# Nanobody mutations against dihydrofolate reductase

The target is dihydrofolate reductase from Verrucomicrobiota.

Target sequence: MKKPINLAVACSENRVIARDGMTPWRIPEDLEHFHRLTAGQSVILGRLCYEIWPRVSLDGRTPIVITQNRALAKPGVHIAADVAEALAIAHSLPGEIMVCGGQRIYEELIDAADRIYLTIVHVEIPGDRFFPEWRHLSWRESERRTSQDAHYRYTFSTLDRVRT

Starting nanobody, with both chains numbered sequentially: EVQLLESGGGEVQPGGSLRLSCAASGFTFSYSILSWYRQAPGKQREWVSTISWLGRAFYAESVKGRFTISRDNAKNTLYLQMSSLRAEDTAVYYCAKAKLGGFFFEEEPFDYWGQGTLVTVKP

Predicted structure:
Amino acid sequence: MKKPINLAVACSENRVIARDGMTPWRIPEDLEHFHRLTAGQSVILGRLCYEIWPRVSLDGRTPIVITQNRALAKPGVHIAADVAEALAIAHSLPGEIMVCGGQRIYEELIDAADRIYLTIVHVEIPGDRFFPEWRHLSWRESERRTSQDAHYRYTFSTLDRVRT
Amino acid sequence: EVQLLESGGGEVQPGGSLRLSCAASGFTFSYSILSWYRQAPGKQREWVSTISWLGRAFYAESVKGRFTISRDNAKNTLYLQMSSLRAEDTAVYYCAKAKLGGFFFEEEPFDYWGQGTLVTVKP
């Protein structure tokens, strides 16, 4: 049975996900949400995302890192040369497939995605990495929750792909 | 207890070089993401550079090509090699153990900062 492809992302109103290798905001509730979504799952991520997630292997996560750098391989960490190899590895592992970025990987998988766990941070800000436009595709919003902290308002959404 | 101790500041002429060091303890250094910040008199603290736990470096545009961040995990020490120094680089430089400032960091409940080391570039 084919596993669904899930994207997990937080982006601004103008779809920014990063600036200079870093998230332009700090929202602890979103970080907890992201950790809960990915716990126990296969996690597909690019090399830059891996560089800034040293504890990705905690909480039962199985990282599949897309990179040409085989020296990063170690027990519990899979290396894939491209998205196709990463998906093949993920299908062979327990848990769901959670795609955690960055921009190029989201771009390659947005059309194939079955679900997006989307956090919209309600600001417009400068950035150099973006989540691709998704709204031209058909989605059903199965979950929605708006929240805020001292600095930001944000909305958690679950978007299920509707195919005809 | 997390401790970060900066050293290596001083006075230099324009175009000169300095190497800053930050001795760290109280956490697993090799899994940390570490940064340099600076604060000039009368200005807000600004980000200078960050190094990932795997050694990838990120720089503010104002210092690209002039500053090099590095780490020595065996010595629990973070470095900032500064070259081609300008008057606008005059500031107190701080070593920091990052709270979230990029993708998917482990969250720390507090920012951890050193006491700072002064760099003065003479006019």
């Amino acid at each position: 049975m084919k596993k669904p492809i899930n994207l997990a992302v937080a982006c601004s109103e103008n779809r920014v996900i990063a600036r200079d290798g870093m998230t332009p905001w700090r929202i602890p509730e979103d970080l907890e949400h992201f950790h809960r979504l990915t716990a126990g799952q296969s996690v597909i991520l690019g090399r830059l995302c891996y560089e800034i997630w040293p504890r990705v292997s905690l909480d039962g996560r199985t990282p599949i890192v897309i990179t040409q750098n085989r020296a990063l391989a170690k027990p519990g960490v899979h290396i894939a040369a491209d998205v196709a190899e990463a998906l093949a590895i993920a299908h062979s592992l327990p848990g769901e497939i959670m795609v955690c970025g960055g921009q190029r990987i989201y771009e390659e998988l947005i059309d194939a995605a079955d679900r997006i766990y989307l956090t919209i941070v309600h600001v417009e800000i400068p950035g150099d990495r973006f989540f691709p436009e998704w709204r031209h595709l058909s989605w059903r919003e199965s979950e929605r929750r708006t929240s805020q902290d001292a600095h930001y308002r944000y909305t958690f959404s679950t978007l299920d792909r509707v195919r005809t | 207890e997390v401790q970060l101790l900066e050293s290596g500041g001083g006075e230099v002429q324009p175009g000169g070089s300095l190497r800053l060091s930050c001795a760290a303890s109280g956490f697993t250094f090799s899994y940390s993401i570490l940064s340099w910040y600076r604060q000039a008199p009368g200005k807000q603290r600004e980000w200078v550079s960050t190094i990932s736990w795997l050694g990838r470096a990120f720089y503010a545009e104002s210092v690209k090509g002039r500053f090099t961040i590095s780490r020595d995990n065996a010595k629990n020490t973070l470095y900032l090699q500064m070259s081609s120094l300008r008057a606008e680089d005059t500031a107190v430089y701080y070593c920091a153990k990052a709270k979230l400032g990029g993708f998917f960091f482990e969250e720390e409940p507090f920012d951890y900062w050193g006491q700072g080391t002064l760099v003065t570039v003479k006019p």

All structures and binding outcomes here are computed, not measured.

## Round 1: L54H + L100N + G102S

Which is predicted to bind more tightly, L54H + L100N + G102S or the starting nanobody?

Prediction: The start, by far, so it remains the working design. Its CDR2 Leu54 rests against target Tyr50 and Glu51. In CDR3, Leu100 grazes target Arg26, and Gly102 makes a backbone hydrogen bond to target Thr23. The variant cannot be placed reliably, and no single mutation can be blamed.

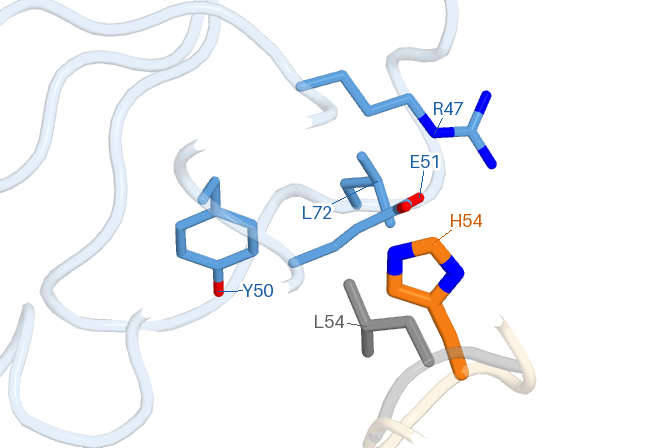
L54H near target Tyr50 and Glu51, with the old side chain gray, the new one orange and target residues blue. The close-ups each come from a single predicted structure, whose polar contacts are dashed; the description keeps to bonds found in a majority of the models.

## Round 2: F104Y

Is the computed effect of F104Y on affinity positive, negative or null?

Prediction: Positive, and F104Y is kept. In CDR3, Phe104 touches target Phe34, Cys49, Trp53 and Cys100, with a backbone hydrogen bond to that tryptophan. Tyr104 retains only the Phe34 contact. Tyrosine adds a polar hydroxyl to the ring, but these contacts do not explain the gain.

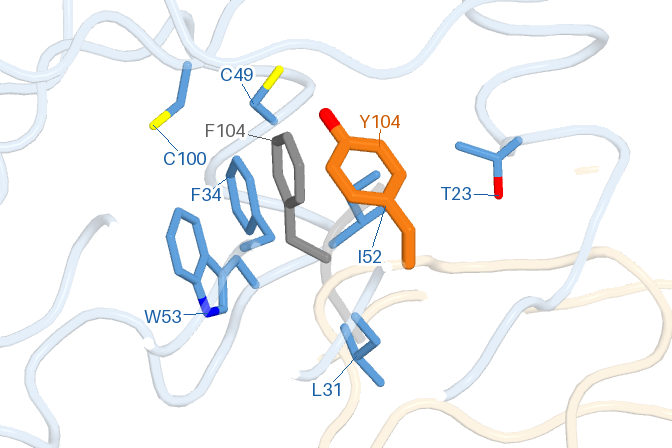
F104Y with target Phe34, Cys49, Trp53 and Cys100.

## Round 3: I33L

Does I33L sacrifice predicted binding strength?

Prediction: No, strength is roughly preserved, and Ile33 stays. Either CDR1 side chain meets target Ile52 and Pro54, although binder Phe58 loses contact with target Asp20. This nonpolar patch seems to accept either isomer.

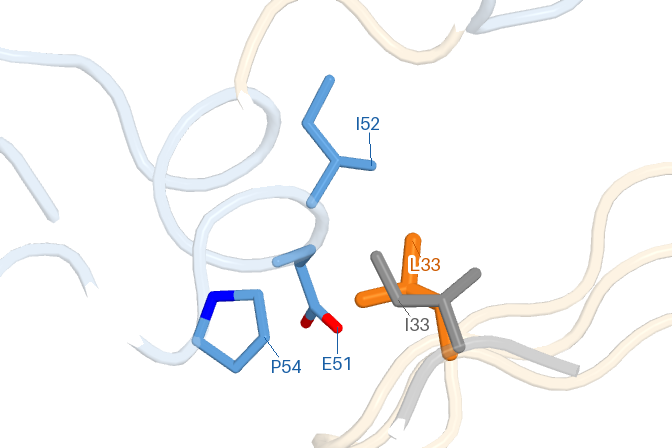
I33L beside target Ile52 and Pro54.

## Round 4: W53Y

Compare W53Y with the working design: which is expected to bind more tightly?

Prediction: The working design, by a wide margin. Its CDR2 Trp53 lies against target Tyr50, Glu51 and Pro54 and hydrogen-bonds to the backbone of the first two. Tyrosine yields no dependable pose, perhaps because it cannot reproduce the indole's broad face and NH position.

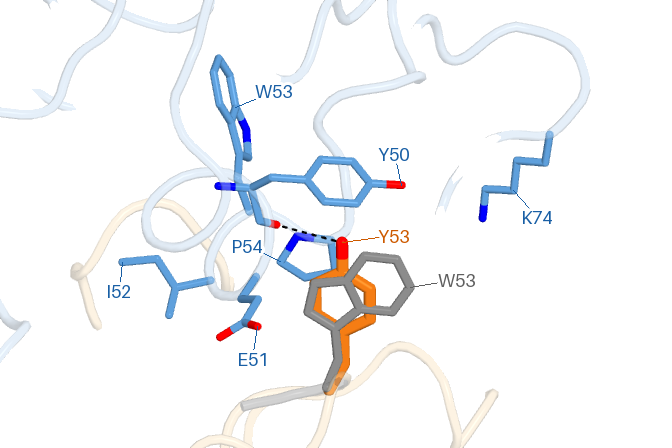
Binder W53Y near target Tyr50, Glu51 and Pro54.

## Round 5: E108D

Is the modelled effect of E108D on affinity positive, negative or null?

Prediction: Essentially null, and Glu108 stays. This CDR3 residue has a backbone hydrogen bond to target Arg26, whereas the shorter, equally charged Asp108 makes no lasting contact. That bond appears to contribute little.

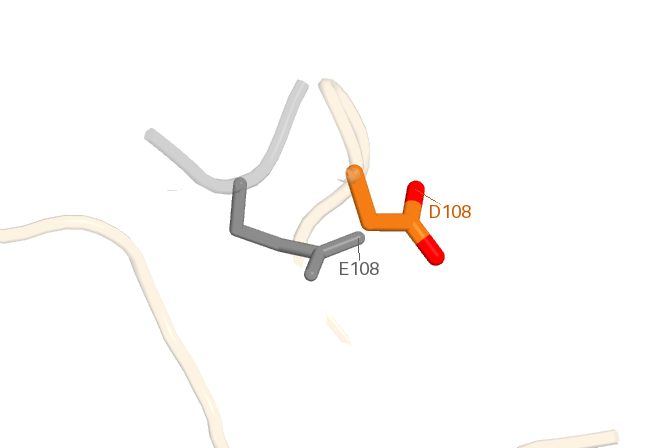
E108D, with no target residue near enough to draw.

## Round 6: W53F + E107D

Does W53F + E107D sacrifice predicted binding strength?

Prediction: Yes, severely, and neither mutation is kept. No credible complex emerges. Phenylalanine lacks the hydrogen-bond donor of binder Trp53, while CDR3 Glu107 only brushes target Leu31 and Arg55. Round 4 makes the missing tryptophan the likelier cause, though this pair does not isolate it.

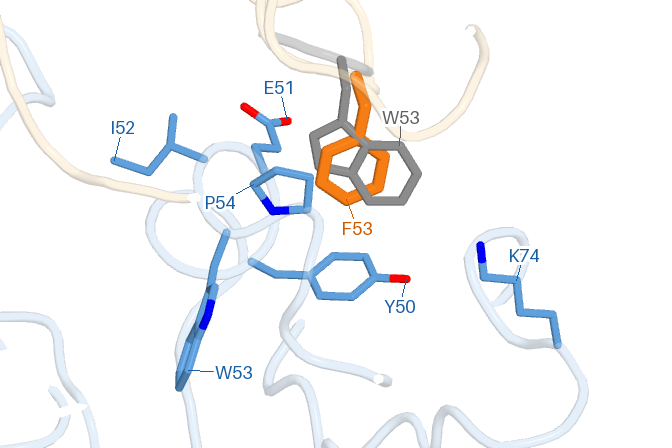
Binder W53F near target Tyr50, Glu51 and Pro54.

## Round 7: Y31R + F105Y + E108L

Which is predicted to hold the target more tightly, Y31R + F105Y + E108L or the working design?

Prediction: The working design. Its CDR1 Tyr31 skims target Pro54, Arg55 and Lys74. Arg31 gains a hydrogen bond to the Pro54 backbone but brings positive charge near Lys74. In CDR3, Tyr105 loses Phe105's contact with target Ile52, and Leu108 trades a backbone bond to target Arg26 for a faint touch. Binder Arg56 also leaves target Leu48. Repulsion and lost contacts may both contribute.

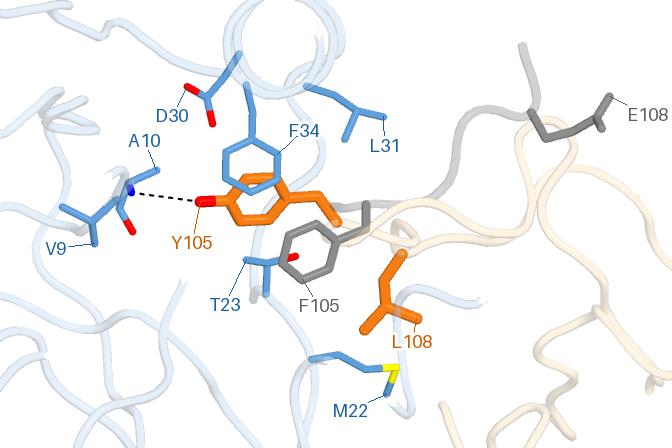
F105Y and E108L with target Met22, Thr23, Leu31 and Phe34.

## Round 8: I33A + F105Y

Is the expected effect of I33A + F105Y on affinity positive, negative or null?

Prediction: Strongly negative, so both are dropped. Binder Ile33 and Phe105 both lean on target Ile52, and the variant has no reliable placement. Alanine removes nonpolar bulk and tyrosine adds a hydroxyl; either could disturb this hydrophobic contact.

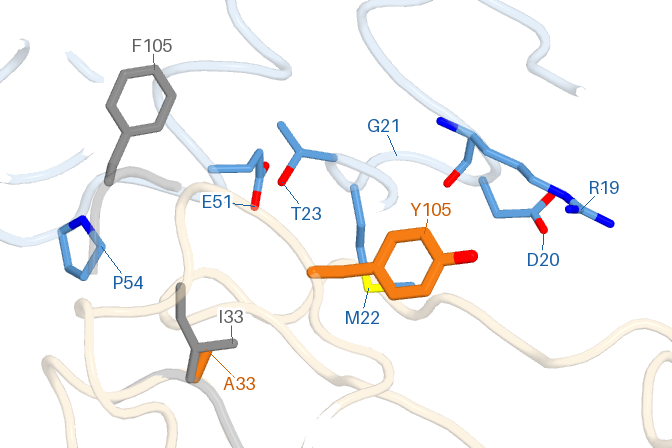
I33A + F105Y laid onto the earlier pose, near target Met22, Glu51 and Pro54.

## Round 9: I33S + Y104F + E107D

Does I33S + Y104F + E107D cost modelled binding strength?

Prediction: Yes, a great deal, and the working design stands. The variant's pose is uncertain. Ser33 offers a small polar group to target Ile52 and Pro54, Phe104 undoes the favorable mutation beside target Phe34, and Asp107 shortens a scarcely engaged side chain. The first two are plausible causes.

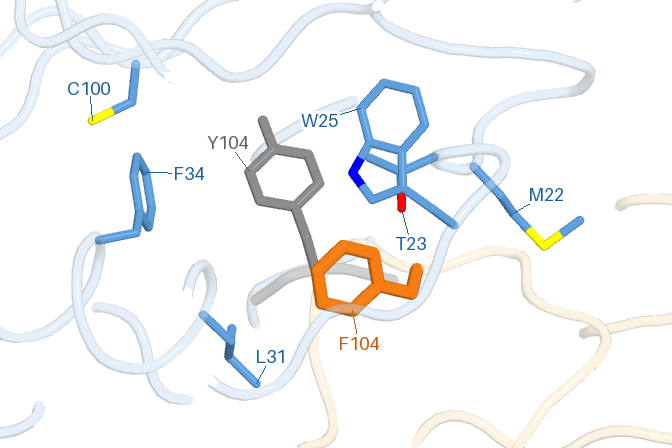
Y104F laid onto the earlier pose, near target Trp25, Leu31 and Phe34.

## Round 10: F105V

Compare F105V with the working design: which has the higher predicted affinity?

Prediction: Neither; they look equivalent, and Phe105 stays. Val105 exchanges target Ile52 for His35, Trp53 and Arg55. Binder Phe103 gains target Cys49 and Trp53, while binder Phe58 and Tyr104 lose target Leu48 and Phe34, respectively. The loop seems to rearrange, with gains offsetting losses.

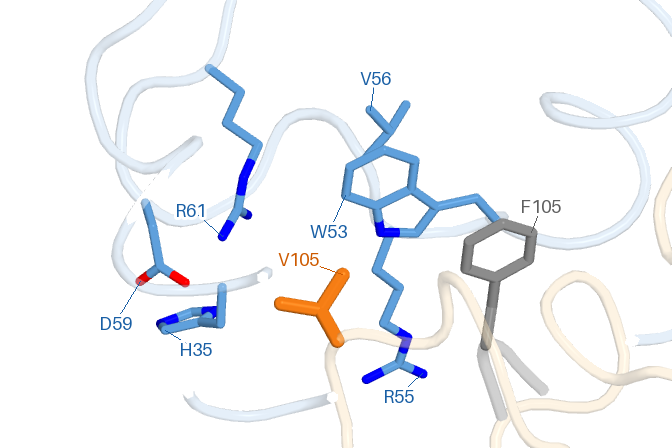
F105V near target His35, Trp53 and Arg55, with the old binder laid onto the new pose.

## Round 11: F58W + E107D

Is the computed effect of F58W + E107D on affinity positive, negative or null?

Prediction: Positive, and both join the working design. In CDR2, the larger Trp58 retains target Asp20 and Gly21 and reaches Ile52 instead of Leu48. Asp107 replaces Glu107's glancing contacts with a salt bridge to target Arg26 and packing against Leu31. The broader ring, the charge pair or both could be responsible.

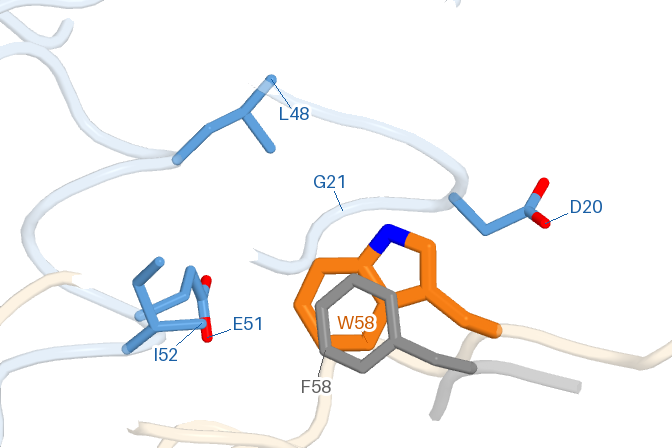
F58W with target Asp20, Gly21, Leu48 and Ile52.

## Round 12: P109D

Does P109D sacrifice predicted binding strength?

Prediction: Yes, so it is set aside. Neither residue at this CDR3 position touches the target consistently, yet binder Tyr31 loses target Pro54 and binder Trp58 loses target Asp20. Removing proline's constraint may unsettle this version of the loop, an indirect effect.

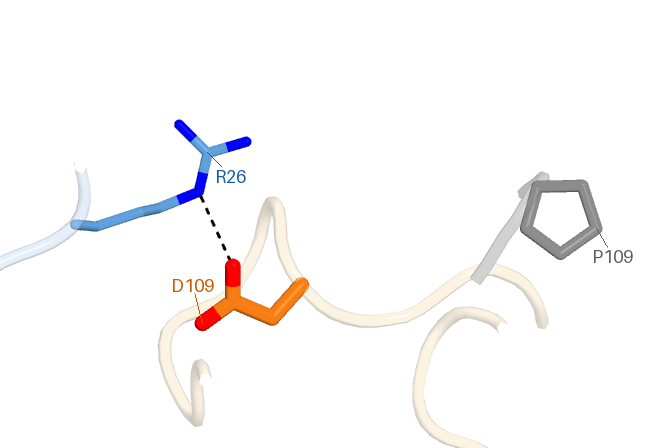
P109D near target Arg26, with the old binder laid onto the new pose.

## Round 13: S52K + G101F

Which is expected to bind more tightly, S52K + G101F or the working design?

Prediction: The working design, by far. Its CDR2 Ser52 sits against target Glu51 and hydrogen-bonds to it, while CDR3 Gly101 has no persistent contact. The variant finds no convincing pose. Lysine may be too long despite its complementary charge, or phenylalanine may hinder a bend that glycine permits.

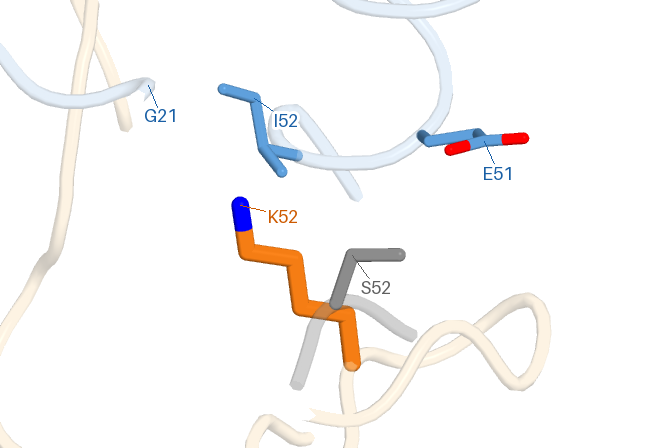
S52K beside target Gly21, Glu51 and Ile52.

## Round 14: S52E + W58M

Is the modelled effect of S52E + W58M on affinity positive, negative or null?

Prediction: Strongly negative, and neither is kept. Without a trustworthy pose, the reasons are tentative. Glu52 would bring bulk and like charge to target Glu51, and Met58 removes the ring that covers target Asp20, Gly21 and Ile52.

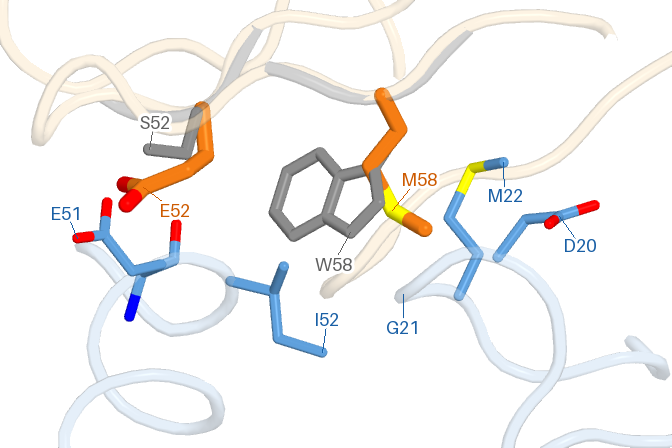
S52E + W58M laid onto the earlier pose, near target Asp20, Glu51 and Ile52.

## Round 15: L100E + E106Y + P109D

Does L100E + E106Y + P109D sacrifice predicted binding strength?

Prediction: No, strength improves, and all three are kept. Where Leu100 grazes target Met22, Glu100 forms a salt bridge with target Arg55, previously the partner of binder Glu106. Tyr106 instead lies against target Trp25 and Arg26, hydrogen-bonding to the Trp25 backbone. Asp109 gains a salt bridge to target Arg26.

The pose shifts as well: binder Leu54 gains target Arg47 and Leu72, while binder Trp53 loses its hydrogen bond to target Glu51. Since P109D alone is unfavorable, its value probably depends on the accompanying mutations.

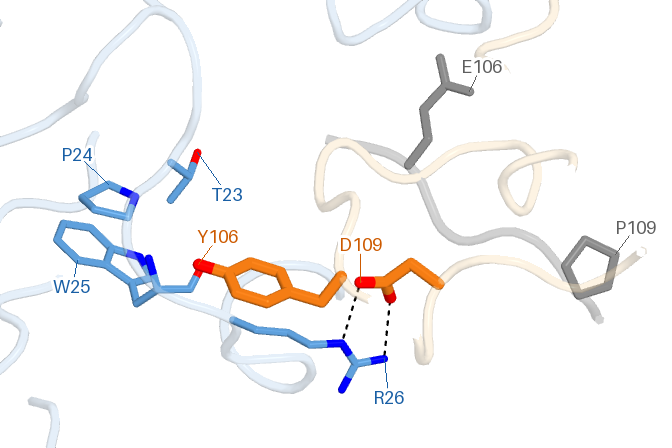
E106Y and P109D near target Trp25 and Arg26, with the old binder laid onto the new pose.

## Round 16: W58F + Y104F

Compare W58F + Y104F with the working design: which is predicted to bind more tightly?

Prediction: The working design, by a large margin. Phe58 loses Trp58's hydrogen bond to the target Asp20 backbone and its Met22 contact. Phe104 loses Tyr104's bond to the target Ile27 backbone and its packing against Trp25 and Ile27. Binder Arg56's salt bridge to target Asp20 also disappears. Both positions remain aromatic, suggesting that their hydrogen-bonding groups matter.

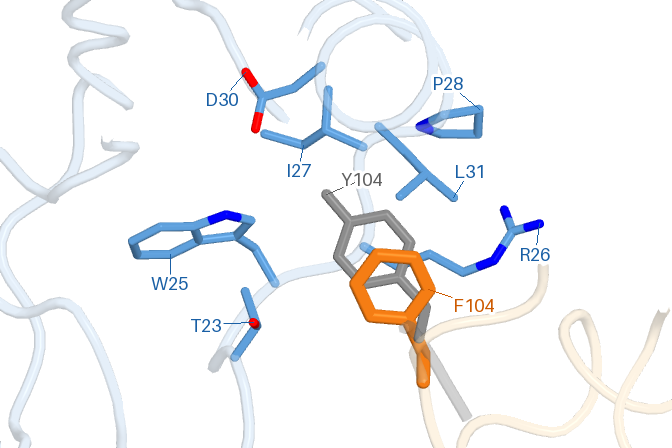
Y104F with target Thr23, Trp25, Arg26, Ile27 and Leu31.

## What the predictions favor

The best design comes from round 15 and is predicted to bind far better than the start. It carries F58W + L100E + F104Y + E106Y + E107D + P109D.

Final sequence: EVQLLESGGGEVQPGGSLRLSCAASGFTFSYSILSWYRQAPGKQREWVSTISWLGRAWYAESVKGRFTISRDNAKNTLYLQMSSLRAEDTAVYYCAKAKEGGFYFYDEDFDYWGQGTLVTVKP

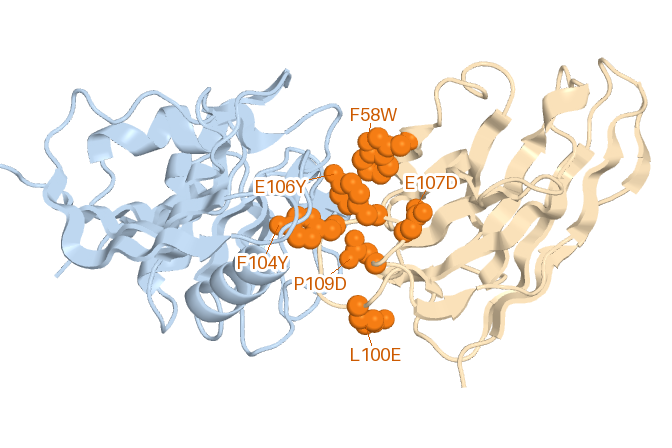
The final complex, with the target pale blue, the binder pale orange and side chains that differ from the start as orange spheres.

Around target Tyr50 to Pro54, the predictions favor isoleucine or leucine at binder position 33, a small hydrogen-bonding Ser52, and Trp53. Binder Trp58, Tyr104 and Tyr106 combine aromatic packing with hydrogen bonds to the target backbone, while binder Phe103 covers target Leu31 and Phe34. Acids at binder positions 100 and 109, introduced together with Tyr106, complement target Arg55 and Arg26.

The predictions argue against smaller rings at binder position 53, phenylalanine at 104, and P109D alone. On evidence from combined mutations only, they also discourage small residues at 33, long charged ones at 52, and giving up Trp58.